# Swapping side chains on a peptide deformylase minibinder

The surface this binder covers on peptide deformylase from Candidatus Desantisbacteria includes an exposed strand edge, the start of a helix and a neighboring turn. All structures and binding outcomes here are computed, not measured.

Target sequence: MPGFSIRTYGSAVLRKRCKPLKKITDEDRRVLENMVHAMIASKGLGLAAPQVGIGKRLVVMLAGSEVLKLVNPCIYKRKGRIVMKEGCLSFPGIFADIRRSREVQFGALNEKGDKLKIKAAELAARIIQHEIDHLNGVLFCDRMGIIDKIKMRKALRDLKKQTESSK

Starting binder, 63 residues: MGKFWIKEYYVSIQKDDNGKLRVYIFLFEKNGNDISIRAHVLIVDEKTSEKEIKEIVKKFLKQ

Co-folded model of the target and the binder:
Amino acid sequence: MPGFSIRTYGSAVLRKRCKPLKKITDEDRRVLENMVHAMIASKGLGLAAPQVGIGKRLVVMLAGSEVLKLVNPCIYKRKGRIVMKEGCLSFPGIFADIRRSREVQFGALNEKGDKLKIKAAELAARIIQHEIDHLNGVLFCDRMGIIDKIKMRKALRDLKKQTESSK
Amino acid sequence: MGKFWIKEYYVSIQKDDNGKLRVYIFLFEKNGNDISIRAHVLIVDEKTSEKEIKEIVKKFLKQ
Repeated sequence: MPGFSIRTYGSAVLRKRCKPLKKITDEDRRVLENMVHAMIASKGLGLAAPQVGIGKRLVVMLAGSEVLKLVNPCIYKRKGRIVMKEGCLSFPGIFADIRRSREVQFGALNEKGDKLKIKAAELAARIIQHEIDHLNGVLFCDRMGIIDKIKMRKALRDLKKQTESSK
Repeated sequence: MGKFWIKEYYVSIQKDDNGKLRVYIFLFEKNGNDISIRAHVLIVDEKTSEKEIKEIVKKFLKQ
């Protein structure tokens, strides 16, 4: 199995603002397929390409029995607000309450280049907002409220130090 | 015109790090390239039986 390892907080690629793909290559399709395997192996609900060290606007996410492979996903409508506890594969053992839109509408290309129109609600909306943040170099720790930032300061610092010392 | 309608719900259960069960419920609809996804997570005690989980999900879905 081709092994993508999940990059942890402190990895420079997680802060990259990825540019949209102009065309979808066979290599991009292979990346998406391997991202699906990595997401499933890690029991994740979604995964963005920077989390596997690739600075491209590629996302995979659970949609029930299927996994959506998304290229250049972009939210064009947001509705409502909800706070829920959120984790991230790049932040092992760290969880925080994060405010996100309850519903979103977004467009993306599938791996064949077909244009998709997607409405997502509740946990599904949370997943895609989280993954699109990754494509913009935004991490869920950036969205923590001040109380959670204080509580998690040492854990975040220790994780970042661990990441930087292990390469 | 090879279009088709897909409508399904899907439930998966994961044990979390705290020993609780995370019951993920996905509601998926697809008509061509138009997709609608709603998802929820319910957290129940680790000793909740499969029968009890099915009832909790049924009640949740009737809302």

The binder's fourth strand pairs with the target's backbone at K117, K119, A121 and L123. Its third strand lays aromatic side chains across target L45, L62, A63, G64 and L123. Each mutant is made from and compared with the current lead, the best design so far.

## I37V

Q: Does I37V loosen the binder's predicted hold?

A: No, the modelled hold is about the same, and I37 stays. Valine, one carbon smaller, keeps this fourth-strand position's backbone hydrogen bonds and its contacts with target A63 and A124. It also touches target A120, without evident benefit.

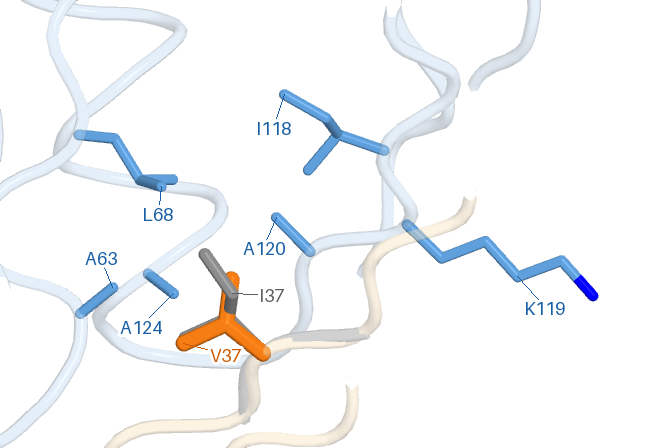
I37V near target A63, A120 and A124, with the old side chain gray, the new one orange and target residues blue. These views use one predicted model apiece and draw its polar contacts as dashes; the description keeps to bonds found in a majority of the models.

## Y24E

Q: Would Y24E make the binder better?

A: Probably not; it is predicted to be far worse. The third-strand tyrosine rests against target L45 and L123, whereas glutamate only grazes L45. Binder H40 also loses contact with target E122. A charged group is presumably a poor substitute for a ring between leucines.

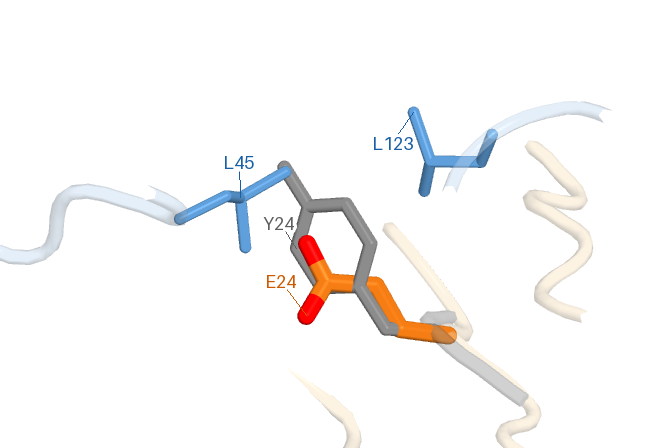
Y24E beside target L45 and L123.

## I37Q

Q: Is I37Q likely to make the binder stickier?

A: Yes, it is predicted to be stickier and becomes the current lead. Glutamine retains the backbone bonds and the contact with target A124, trading target A63 for A120. Binder F28 gains target L68, while binder F26 loses target A63. These exchanges do not clearly explain the gain.

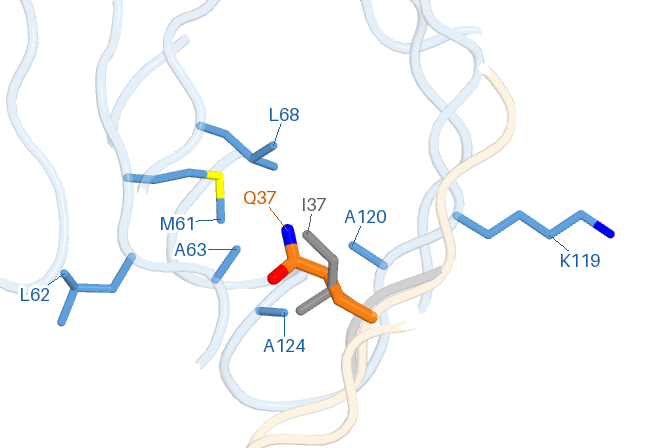
I37Q among target A63, L68, A120 and A124.

## F28H/N33F/A39L

Q: If the current lead acquires F28H/N33F/A39L, which way does binding move?

A: Sharply downward, in the prediction, with no reliable placement on the target. In the current lead, binder F28 touches target A63 and L68, loop residue N33 meets target L116 and K117, and binder A39 nestles against target L123 and A124. Leucine may crowd that helix, but the swaps cannot be judged separately.

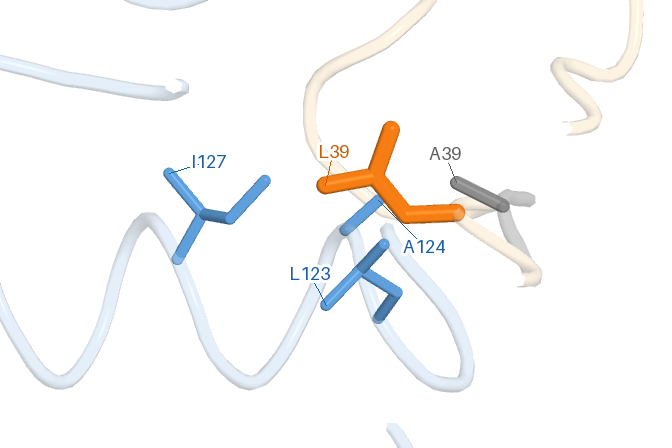
A39L laid onto the earlier design's pose, near target L123, A124 and I127.

## F26M/S36A/V41A

Q: Does F26M/S36A/V41A reduce the binder's grip?

A: Yes, the predicted grip is far weaker, and no trustworthy bound arrangement emerges. Before the swaps, binder F26 covers target L62 and G64, binder S36 skims target K119, and binder V41 meets target L123. Losing a ring and trimming valine plausibly removes useful nonpolar surface.

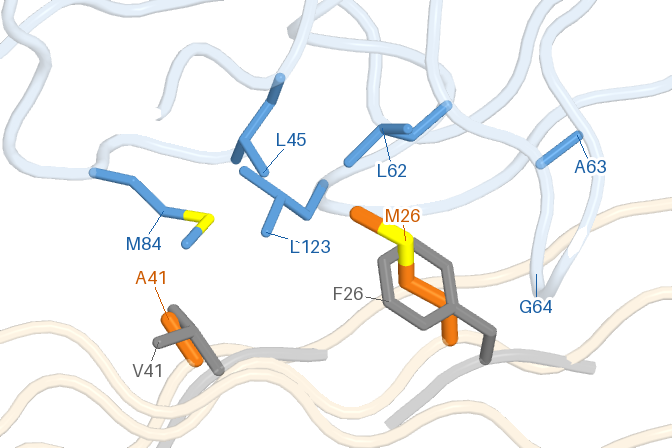
F26M and V41A with target L62, A63, G64 and L123.

## D34E

Q: Would D34E improve the binder?

A: Probably not; the prediction is far worse. Either acid at this fourth-strand position only brushes target K117. Binder Q37 and R38 gain packing against target A63 and E122, respectively, but binder F28 loses target L68 and binder I35 loses target L116. Those indirect hydrophobic losses may explain why an extra carbon costs so much.

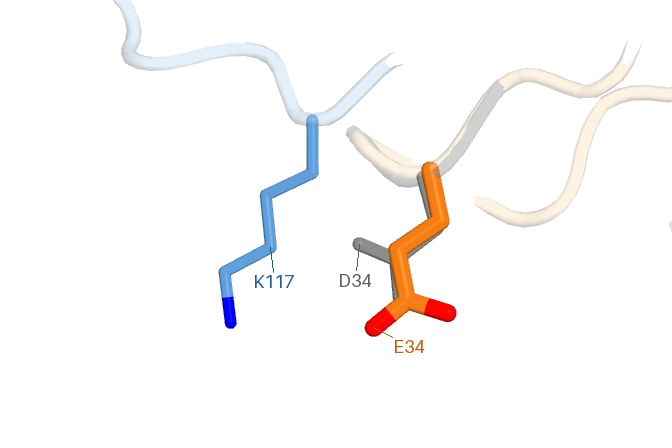
D34E next to target K117.

## S36T/Q37V/H40Y

Q: Is S36T/Q37V/H40Y likely to add stickiness?

A: Yes, predicted binding improves, and this mutant becomes the current lead. Valine restores position 37's contact with target A63, which binder F26 also regains. Binder T36 grazes target K119 as serine does, and binder Y40 takes over histidine's contact with target E122.

Threonine, valine and tyrosine all favor strands, so they may steady the pairing edge. No single swap earns the credit, especially as valine makes little difference in the starting design.

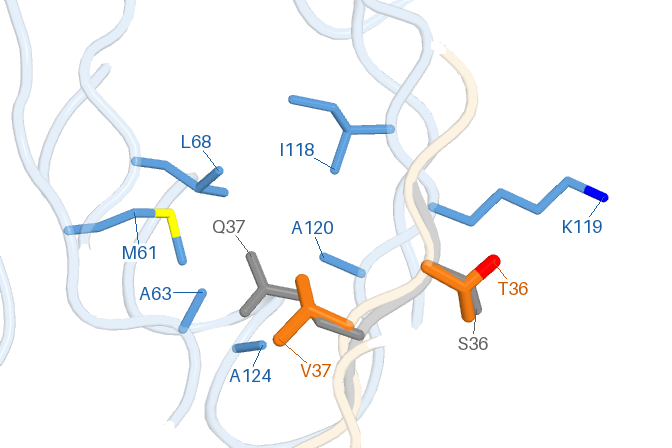
Q37V and S36T near target A63, K119, A120 and A124.

## I35A

Q: With I35A in the current lead, where does binding go?

A: Probably nowhere; predicted binding stays about level, and I35 remains. Alanine gives up isoleucine's contacts with target L116 and I118 but keeps the fourth strand's backbone bonds to target K117 and K119. A new salt bridge from binder K30 to target E66 may offset the loss.

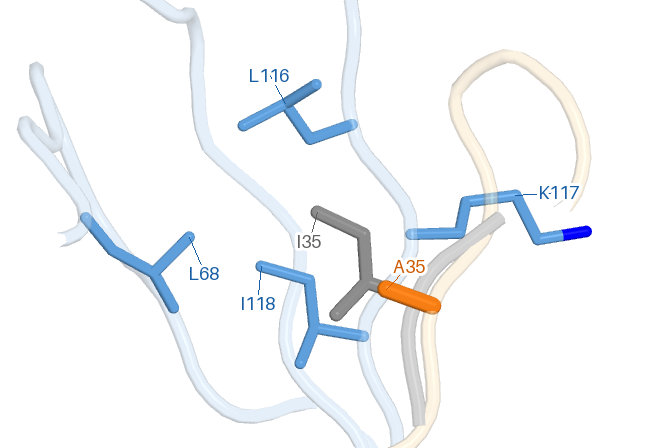
I35A facing target L116, K117 and I118.

## I35H

Q: Does I35H weaken the hold on the target?

A: No, the computed hold is essentially unaffected, and the current lead stands. Histidine preserves the backbone bonds and the contacts with target L116 and I118, and binder K30 again pairs with target E66. This position apparently tolerates a polar ring.

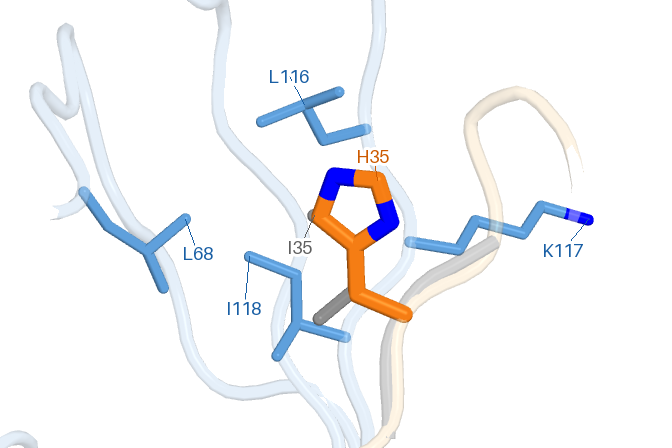
I35H alongside target L116, K117 and I118.

## F26M

Q: Would F26M alone make a better binder?

A: Probably not; it is predicted to be far worse. Methionine reaches target L62, A63 and G64 just as phenylalanine does. However, binder F28 loses target L68 and binder V41 loses target L123, while binder N33 adds a hydrogen bond to the backbone of target K115. A flat, rigid ring may seat the sheet better than a flexible chain.

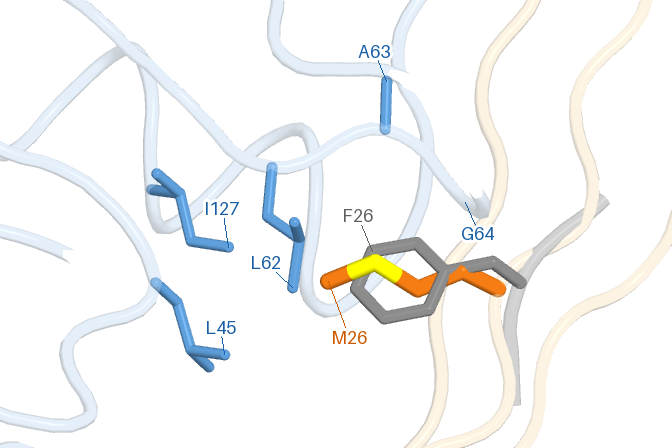
F26M against target L62, A63 and G64.

## Y24W/T36D/A39M

Q: Is Y24W/T36D/A39M likely to make the binder stickier?

A: No, it is expected to be far less sticky. Binder W24 keeps tyrosine's leucine contacts, D36 still only skims target K119, and binder N33 gains a bond to target K115. Binder M39 extends to target I127 but loses alanine's backbone bond to target A121. Bulk there may pry the strands apart, though the other swaps could contribute.

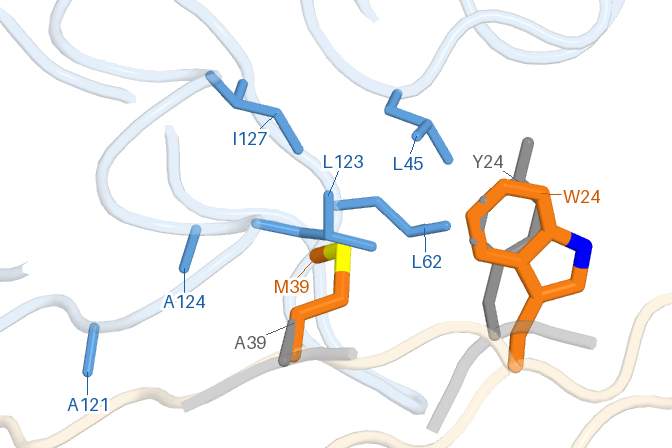
A39M and Y24W with target L45, A121, L123 and I127.

## D17Y/Y24E/F26P

Q: Which direction would binding take with D17Y/Y24E/F26P?

A: Downward, by prediction, and the binder shifts position. Its loop residue 17 makes no lasting contact before or after. Binder E24 loses target L45 but still touches target L123, bonds to that residue's backbone and forms a salt bridge with target R126, while sitting near the like-charged target E122.

Of phenylalanine's partners, binder P26 keeps only target G64, and binder Y10 moves from target G64 and S65 to L45. Charge repulsion and proline's poor fit in strands could both matter.

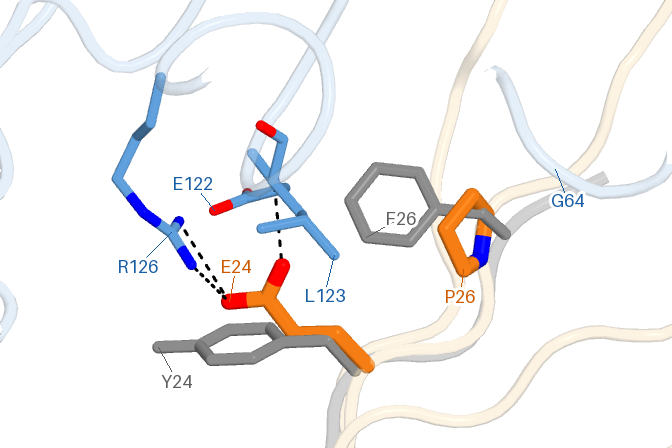
Y24E and F26P near target G64, E122, L123 and R126, with the old binder laid onto the new pose.

## F28Y

Q: Does F28Y reduce how well the binder holds on?

A: No, the predicted hold hardly changes, so F28 stays. The third-strand ring still meets target A63 and E66 but loses target L68, while binder N33 gains a bond to the backbone of target K115. Losing the L68 contact therefore need not be costly.

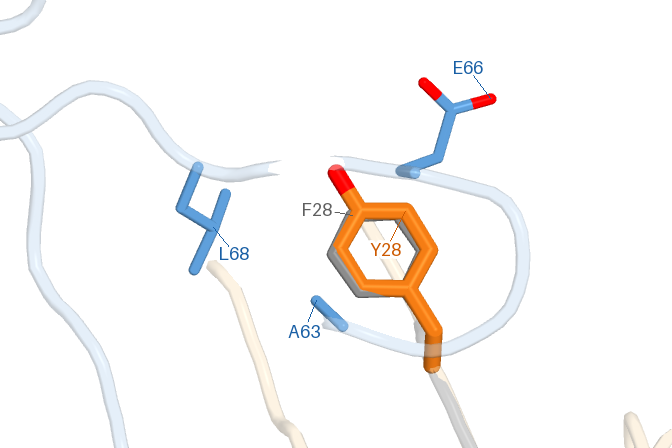
F28Y beside target A63, E66 and L68.

## Y10W/F28W/N33Q

Q: Would Y10W/F28W/N33Q be an improvement?

A: Probably not; the modelled result is far worse. On the second strand, W10 keeps tyrosine's contacts with target G64 and S65. Binder W28 merely grazes phenylalanine's partners, Q33 loses the backbone bond to target K117, and binder positions 33 and 35 both lose target L116. This end of the interface seems to loosen, with no single swap clearly responsible.

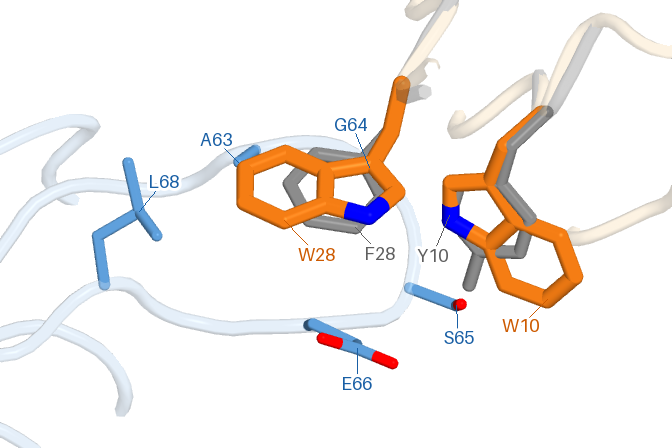
F28W and Y10W around target A63, G64, S65, E66 and L68.

## F26M/F28I/V41I

Q: Is F26M/F28I/V41I likely to give a stickier binder?

A: No, predicted binding is far weaker. Binder positions 26 and 41 keep their partners, but I28 retains only target A63. Binder I35 loses target L116 and binder V37 loses target A63, although binder K30 and T36 gain target E66 and K119, respectively. F26M is very costly alone and may account for much of this.

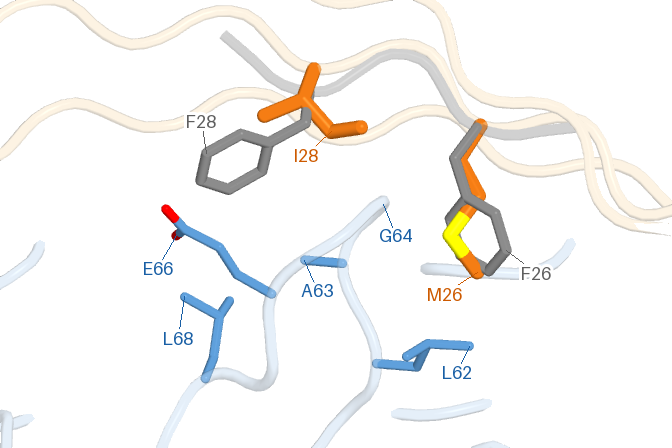
F26M and F28I near target L62, A63, G64, E66 and L68.

## I35M

Q: If the current lead takes on I35M, which way does binding move?

A: Downward, the prediction says, so I35 stays. Methionine keeps isoleucine's contacts and adds target L68, while binder F28 loses that leucine and binder V41 loses target L123. Since alanine and histidine are tolerated, the trouble may be methionine's longer reach disturbing its neighbors.

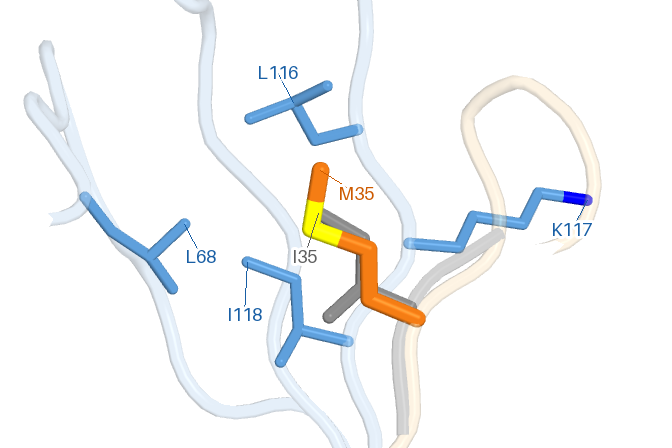
I35M among target L68, L116 and I118.

## The final design

The best design is the S36T/Q37V/H40Y mutant, which differs from the start by S36T/I37V/H40Y. It is predicted to bind far better than the starting binder, with a confidently modelled interface.

Final sequence: MGKFWIKEYYVSIQKDDNGKLRVYIFLFEKNGNDITVRAYVLIVDEKTSEKEIKEIVKKFLKQ

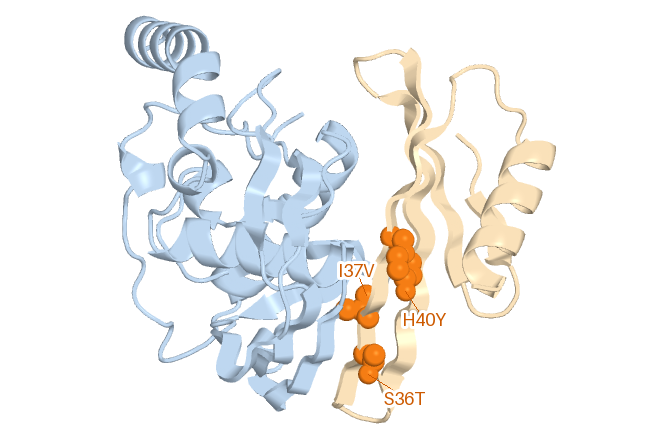
The whole final complex, with the target pale blue, the binder pale orange and the side chains changed by S36T/I37V/H40Y as orange spheres.

## What this target wants

The predictions favor backbone pairing from binder N33, I35, V37 and A39 to the target edge between K117 and L123. They favor binder T36, V37 and Y40 as a set, with R38 forming a salt bridge to target E122 and binder V41 touching target L123. Small alanine looks safest at binder position 39, though larger residues appear only alongside other swaps.

Beside that strand, the predictions favor aromatic rings: binder Y24 over target L45 and L123, binder F26 across target L62 to G64, and phenylalanine or tyrosine at binder position 28. Binder Y10 covers the target's turn, and binder position 35 accepts isoleucine, alanine or histidine.

The binder swaps the predictions most clearly discourage are Y24E, F26M and D34E, followed by I35M. Several of these preserve their own contacts while others disappear, so a swap is best judged across the whole interface.